Scientist: What surface does this binder cover?

Colleague: A largely helical face of biogenesis of lysosome-related organelles complex 1 subunit 7, from Chironomidae, where leucines and phenylalanines lie among charged side chains. All the structures and outcomes we discuss are computed predictions, with no measurement behind them.

Scientist: The target sequence is MSDNSSVTSIDDDNTENFVENPTRELLAEGFLGFFSPIVENLDSKVKQAQLVQLNINAQLDIISAVIKDQINRQNKLDSSKLDNALRTLNIIKSKVTVVTNVLQTAQDRLQLLNQKVEASKQAQQRNNE

The starting minibinder, 63 residues long, is MKKKLSKKERRRERRRKYRALKYYAPKFAEAMATLDKNGPPAEDIVKAVDYAEKAFETYLELQ

Predicted starting complex, target first:
Amino acid sequence: MSDNSSVTSIDDDNTENFVENPTRELLAEGFLGFFSPIVENLDSKVKQAQLVQLNINAQLDIISAVIKDQINRQNKLDSSKLDNALRTLNIIKSKVTVVTNVLQTAQDRLQLLNQKVEASKQAQQRNNE
Amino acid sequence: MKKKLSKKERRRERRRKYRALKYYAPKFAEAMATLDKNGPPAEDIVKAVDYAEKAFETYLELQ
Repeated sequence: MSDNSSVTSIDDDNTENFVENPTRELLAEGFLGFFSPIVENLDSKVKQAQLVQLNINAQLDIISAVIKDQINRQNKLDSSKLDNALRTLNIIKSKVTVVTNVLQTAQDRLQLLNQKVEASKQAQQRNNE
Repeated sequence: MKKKLSKKERRRERRRKYRALKYYAPKFAEAMATLDKNGPPAEDIVKAVDYAEKAFETYLELQ
């Protein structure tokens, strides 16, 4: 029978040493302490990104209003560059909307994850008492 | 008492899940380091959420 760390698949009560596994239950016990602060940082990053999208939308609305006003003043002459700029801005606004929706979904996923993390932390605290 | 699997199958399943956690938890941390450096583009946020979910789900299965 081979003595290497490979699984012989029939091994009954012998504990196999896989890579870096002498403390898997200690790792599991420490996971929430490692994980929870990182999720809080991620939540902050999502909120920061949502605020950036709101600011971009506000700036795009201001720029679009200026361009629309300029087009109205020049409708008999050359407005093709302004029309093209407005078309480009509308494309950018569509992309910002997609990003806003993606961020909302990410925030919803994190909200559910945070609920599960809190439930796990409370369950772990009861076991430690 | 959850004894639906044999002892060998439970050990094999726990080893697989432990390997997954050793993969996903560092990947989540790496994704967060990228967010701290580059600001938070939505694609990097989604990736970090994906890894966070996988790491936590794997942790729950090990409990």

Is Phe28Ala+Ala55Gly likely to make it stickier?

Colleague: No, likely far less sticky. The binder meets the target with two helices. Phe28, in the first, rests against target Phe35, Ile38, Val39 and Leu42, while Ala55, in the second, grazes target Phe31 and Phe35. The candidate has no reliable placement. Losing the ring or loosening a helix with glycine could be responsible.

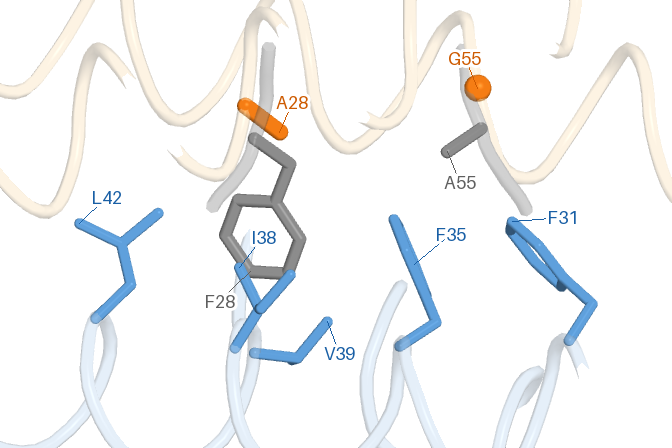
Phe28Ala+Ala55Gly is shown with old side chains gray, new ones orange, and target Phe31, Phe35, Ile38, Val39 and Leu42 blue. The close-ups each come from a single predicted structure, whose polar contacts are dashed; a bond that most other predictions lack is treated as absent in the text.

Scientist: Which way does Leu21Met+Glu53Leu shift affinity?

Colleague: Sharply downward, in the prediction. Binder Leu21 normally meets target Phe31, and binder Glu53 forms a salt bridge with target Arg109, which leucine cannot make. The candidate's binding mode is too uncertain to say more.

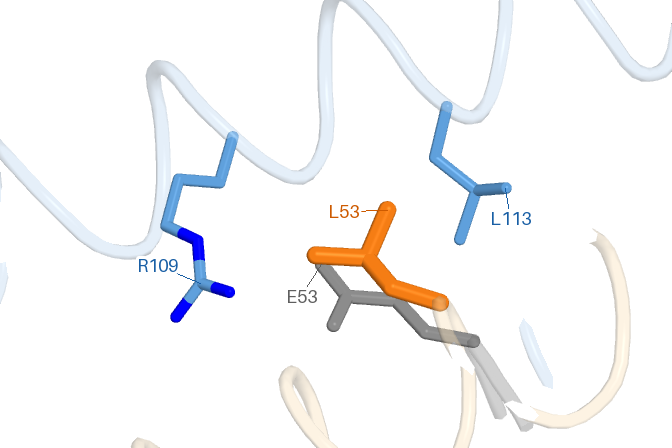
Glu53Leu appears beside target Arg109 and Leu113.

Scientist: Is it true that Ala42Leu+Asp50Asn binds more poorly than the reference, our best design so far?

Colleague: Yes, it is predicted to. Binder Ala42 lies lightly against target Val99, Val102 and Leu103, and binder Asp50 pairs with target Arg109. Added bulk or lost charge may hurt, but no dependable complex emerges. The starting design remains the reference.

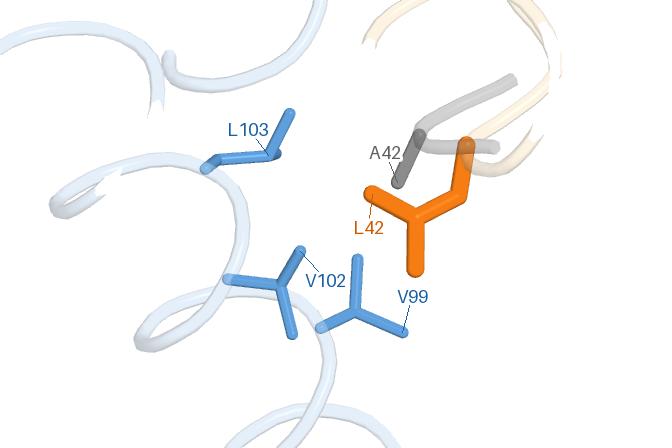
Ala42Leu is drawn with target Val99, Val102 and Leu103.

Scientist: How does Ala29Leu alter recognition of the target?

Colleague: Predicted recognition improves, and this becomes the reference. Alanine at this first-helix position has no stable partner, whereas leucine reaches target Phe34 and Ile38, plausibly covering more hydrophobic surface. Elsewhere, binder Arg15 gains a salt bridge with target Asp13, and binder Phe28 loses target Leu42.

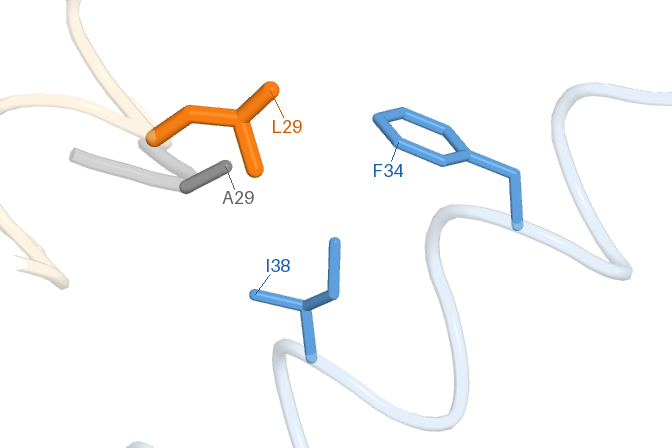
Ala29Leu is shown with target Phe34 and Ile38.

Scientist: Is Tyr18His+Phe56Trp enhancing, neutral or detrimental for affinity?

Colleague: Detrimental, as modelled. Binder Tyr18 leans on target Arg24, while histidine only brushes target Leu27. In the second helix, tryptophan keeps the target partners of Phe56, namely Leu32, Phe35, Leu113, Lys116, Val117 and Ser120, and adds Phe31. However, binder Ala42 and Val49 lose target Leu103 and Leu42 respectively, so the larger ring may disturb how that helix sits.

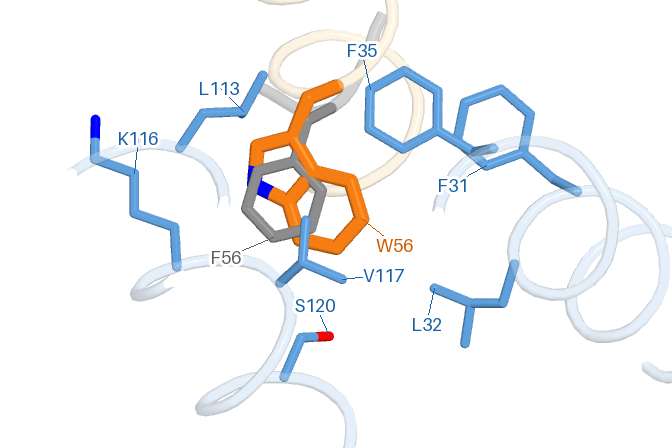
Phe56Trp appears among target residues including Phe31, Phe35, Leu113 and Val117.

Scientist: Should Val49Ile+Tyr59Phe make the binder stickier?

Colleague: Yes, likely much stickier, and both changes carry forward. Isoleucine retains target Leu42, Arg109 and Leu110 and, with one more carbon, reaches Ala106. Phenylalanine keeps target Phe31 and Leu32 and adds Leu27 and Ala28, a nonpolar patch that may prefer a ring without a hydroxyl. Binder Ala25, Phe28 and Ala55 also gain packing, although the Arg15 salt bridge goes. Neither change can be credited alone.

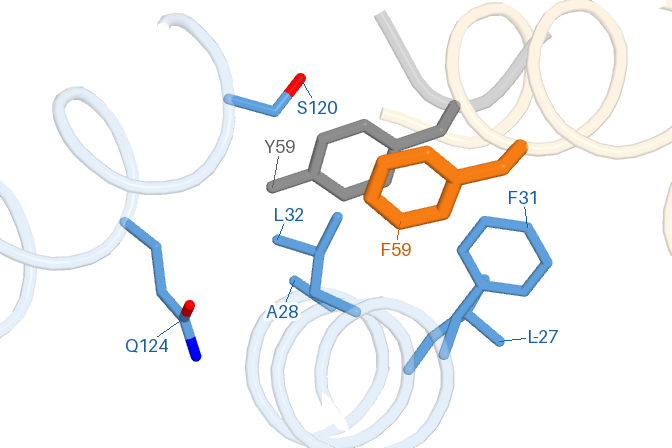
Tyr59Phe is drawn with target residues including Leu27, Ala28, Phe31 and Leu32.

Scientist: In which direction does Phe59Met+Leu62Ile move affinity?

Colleague: Downward; it likely drops a long way. Methionine loses the ring's contact with target Leu27, and isoleucine only skims that residue where binder Leu62 sat against it. Binder Tyr18 picks up that leucine, but binder Ala25, Phe28 and Ile49 each lose a partner. Shape seems to matter here, since both replacements are still hydrophobic.

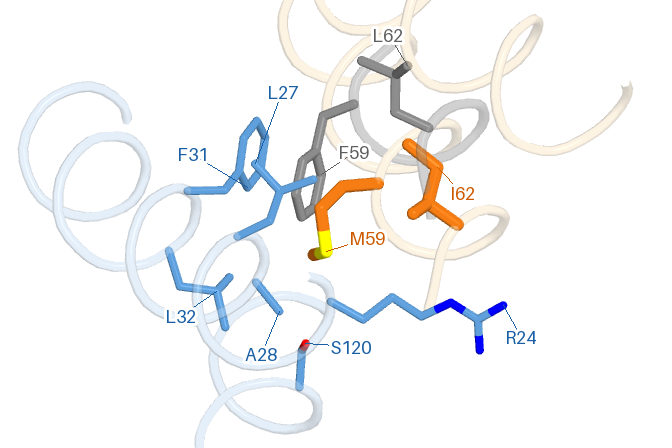
Phe59Met+Leu62Ile is shown near target Arg24, Leu27, Ala28, Phe31 and Leu32.

Scientist: Would you agree with someone who expects Met32Val+Gly39Val to bind more poorly than the reference?

Colleague: Yes, predicted binding is far weaker. Binder Met32 spans target Ile38, Asn41 and Leu42, but the shorter valine reaches only Ile38. In the binder's loop, Val39 settles against target Val52, which glycine hardly met, yet it may restrict the turn. Binder Phe28 and Ala42 lose packing too.

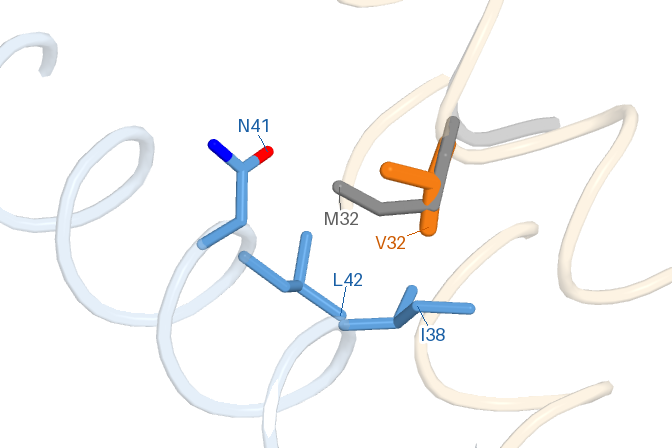
Met32Val appears with target Ile38, Asn41 and Leu42.

Scientist: What does Ala42Leu+Phe56Tyr do to recognition?

Colleague: It worsens greatly in the prediction. Leucine adds target Val99 to alanine's partners, Val102 and Leu103. Tyrosine preserves the ring's packing and forms hydrogen bonds to target Ser120 and the backbone of target Lys116. Binder Ile45 loses target Val46, but the contacts, mostly gains, do not explain so large a drop.

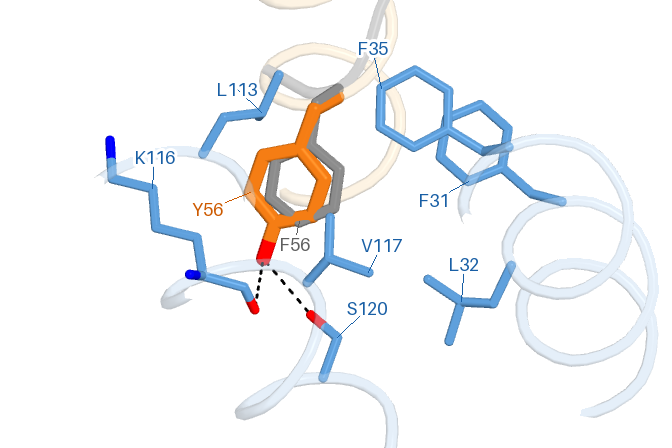
Phe56Tyr is shown among target residues including Phe35, Leu113, Lys116 and Ser120.

Scientist: How would you classify the effect of Leu29Val+Pro40Asn on affinity?

Colleague: Enhancing, by the prediction, so this candidate becomes the reference. Binder Leu29 by now only grazes target Phe34 and Ile38, whereas valine sits against Phe34. In the loop, asparagine rests on target Lys45, which proline scarcely reached. That lysine also gains packing from binder Met32 and a salt bridge with binder Asp36. A more accommodating loop could explain this, though the two changes are not separated.

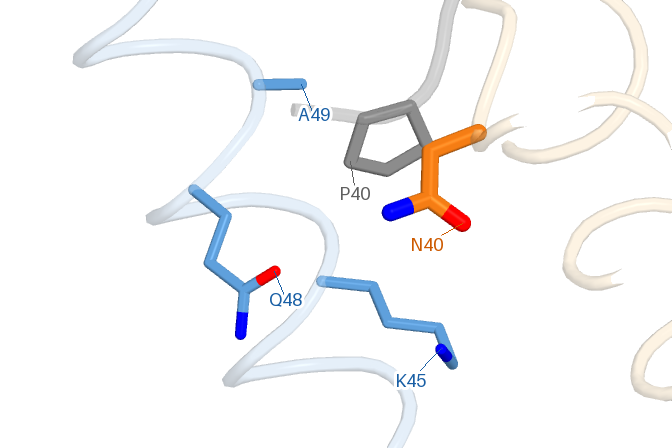
Pro40Asn is drawn beside target Lys45, Gln48 and Ala49.

Scientist: Is Leu21Tyr+Ile49Trp likely to give a stickier binder?

Colleague: No, likely a much less sticky one. Tyrosine meets target Phe31 as leucine did. Tryptophan keeps target Ala106, Arg109 and Leu110 but loses Leu42, and binder Ala25, Phe28 and Ala55 all shed contacts. Despite gains at binder Asn40 and Ile45, the bulky rings may hold the surfaces apart.

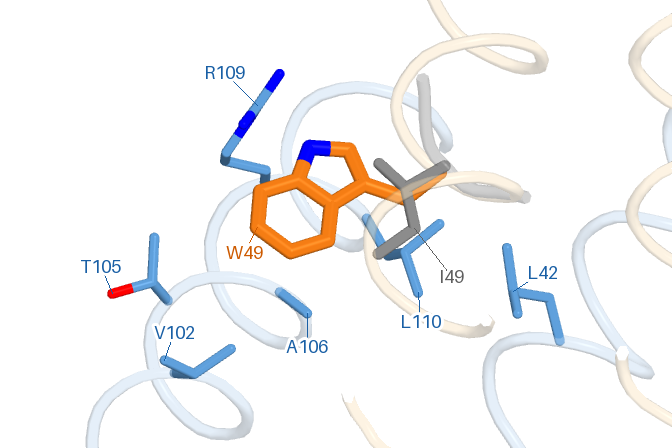
Ile49Trp appears with target residues including Leu42, Ala106, Arg109 and Leu110.

Scientist: Which way should Lys7Gln+Leu60Tyr shift affinity?

Colleague: Neither way; it is likely about unchanged, and the reference stays. Glutamine gives up lysine's faint contact with target Asp13, while tyrosine, like leucine before it, only brushes target Ser120. Both binder positions appear peripheral.

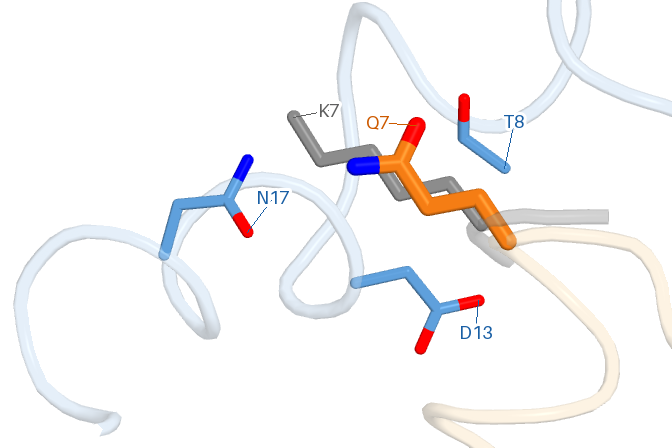
Lys7Gln is shown with target Thr8, Asp13 and Asn17.

Scientist: Is it fair to expect poorer binding from Ala52Pro?

Colleague: Yes, the computed binding is far poorer. Proline keeps alanine's contact with target Phe35 and adds Leu113, but it lacks the backbone hydrogen a helix needs and probably distorts the binder's second helix. Its neighbours Ala48 and Ile49 lose target Leu42, and binder Ala55 loses target Phe31. New salt bridges from binder Lys7 and Arg10 evidently do not compensate.

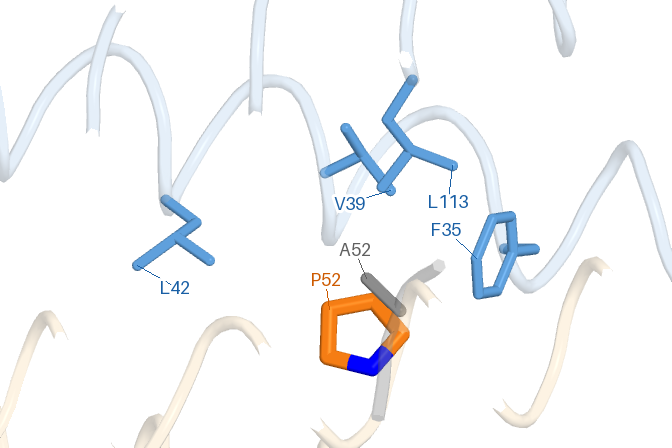
Ala52Pro is drawn with target Phe35, Val39, Leu42 and Leu113.

Scientist: How does recognition respond to Ala48Ile+Ile49Gln?

Colleague: It is predicted to worsen severely. Binder position 48 meets target Leu42 with either side chain. Glutamine stays against target Ala106 and Arg109, forming a hydrogen bond to that alanine's backbone, but gives up Leu42 and Leu110. Binder Phe28 loses target Leu42 as well. A polar amide is probably a poor substitute for isoleucine between these leucines.

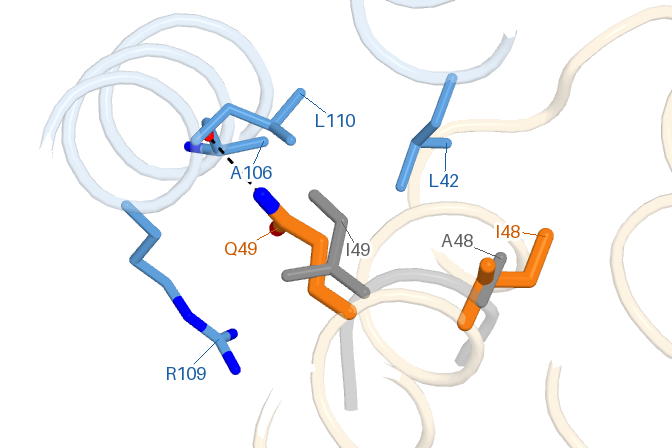
Ala48Ile+Ile49Gln appears beside target Leu42, Ala106, Arg109 and Leu110.

Scientist: Would you call Glu53Leu+Ala55Val enhancing, neutral or detrimental?

Colleague: Strongly detrimental to modelled affinity. Leucine trades the salt bridge with target Arg109 for contact with target Leu113. Valine adds target Phe35 to alanine's partner Phe31, but binder Leu21, Ala25 and Phe28 lose target Phe31, Phe34 and Val39 respectively, which suggests crowding. Both candidates containing Glu53Leu fare badly, though neither isolates it.

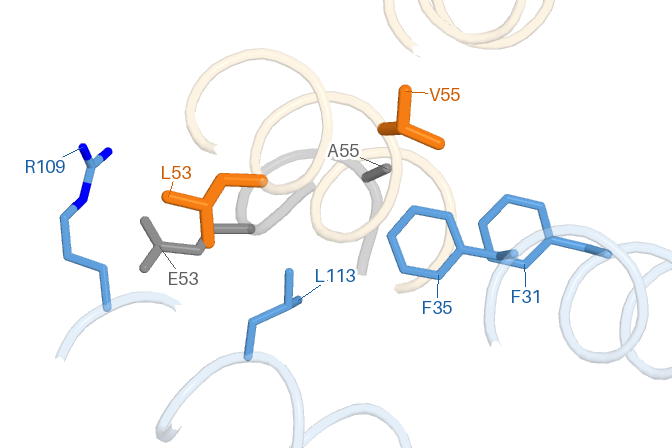
Glu53Leu+Ala55Val is shown with target Phe31, Phe35, Arg109 and Leu113.

Scientist: Is the binder likely to be stickier with Arg11Phe+Tyr18Trp?

Colleague: No, likely about the same, so neither change is kept. Binder Arg11 hardly reaches target Asn17, and phenylalanine finds no lasting partner. Tryptophan keeps tyrosine's contact with target Pro22 and exchanges Glu20 for Leu27, while binder Met32 loses target Lys45. Extra aromatic surface at this end seems to offer little.

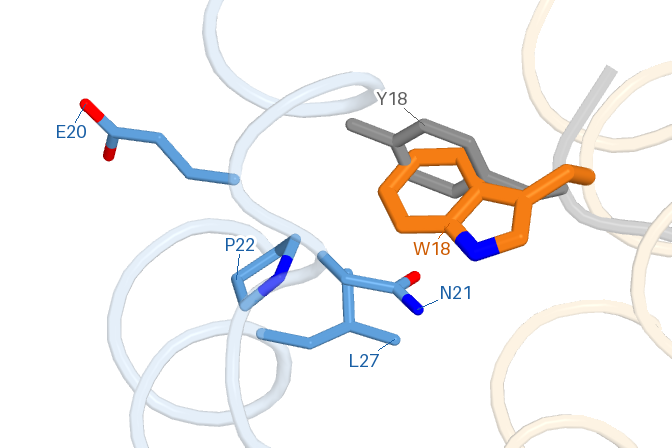
Tyr18Trp is drawn near target Glu20, Asn21, Pro22 and Leu27.

Scientist: Which design comes out best overall?

Colleague: The one carrying Ala29Val+Pro40Asn+Val49Ile+Tyr59Phe relative to the start. It is predicted to bind far better than the starting design, with a confidently modelled interface. Its sequence is MKKKLSKKERRRERRRKYRALKYYAPKFVEAMATLDKNGNPAEDIVKAIDYAEKAFETFLELQ

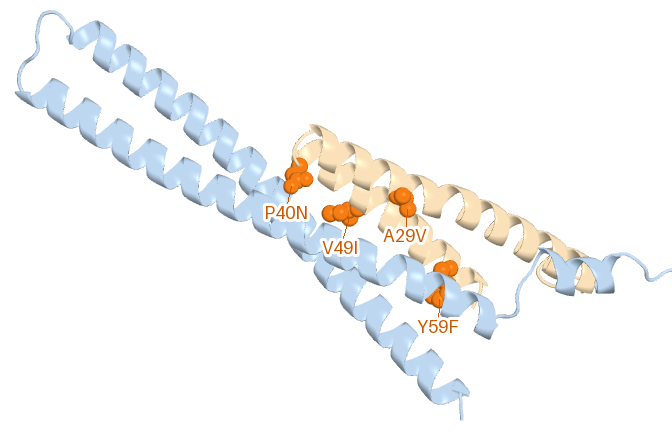
The whole final complex shows the target in pale blue and the binder in pale orange, with side chains that differ from the start as orange spheres.

Scientist: So what does this target want from a binder?

Colleague: The predictions favor closely fitted hydrophobic side chains along both binder helices. On the first, Phe28 covers target Phe35, Ile38, Val39 and Leu42, the long Met32 reaches from target Ile38 to Lys45, and valine or leucine at position 29 meets target Phe34. On the second, Ile49 links target Leu42 with Ala106 and Leu110, Phe56 links target Phe35 with Leu113 and Val117, and Phe59 and Leu62 cover the patch around target Leu27.

Around that core, the favored design has acidic side chains facing positive charges: binder Asp36 at target Lys45, with binder Asn40 alongside, and binder Asp50 and Glu53 at target Arg109. It keeps small alanines at binder positions 42, 48, 52 and 55.

The predictions argue directly against proline at binder position 52. With less certainty, because the changes come in pairs, they disfavor shrinking positions 28 or 32, putting a very large or polar residue at 49, replacing phenylalanine at 56 or 59, enlarging those alanines, or removing the acids that face target Arg109. An added contact or hydrogen bond is no assurance of better predicted binding when existing packing is lost.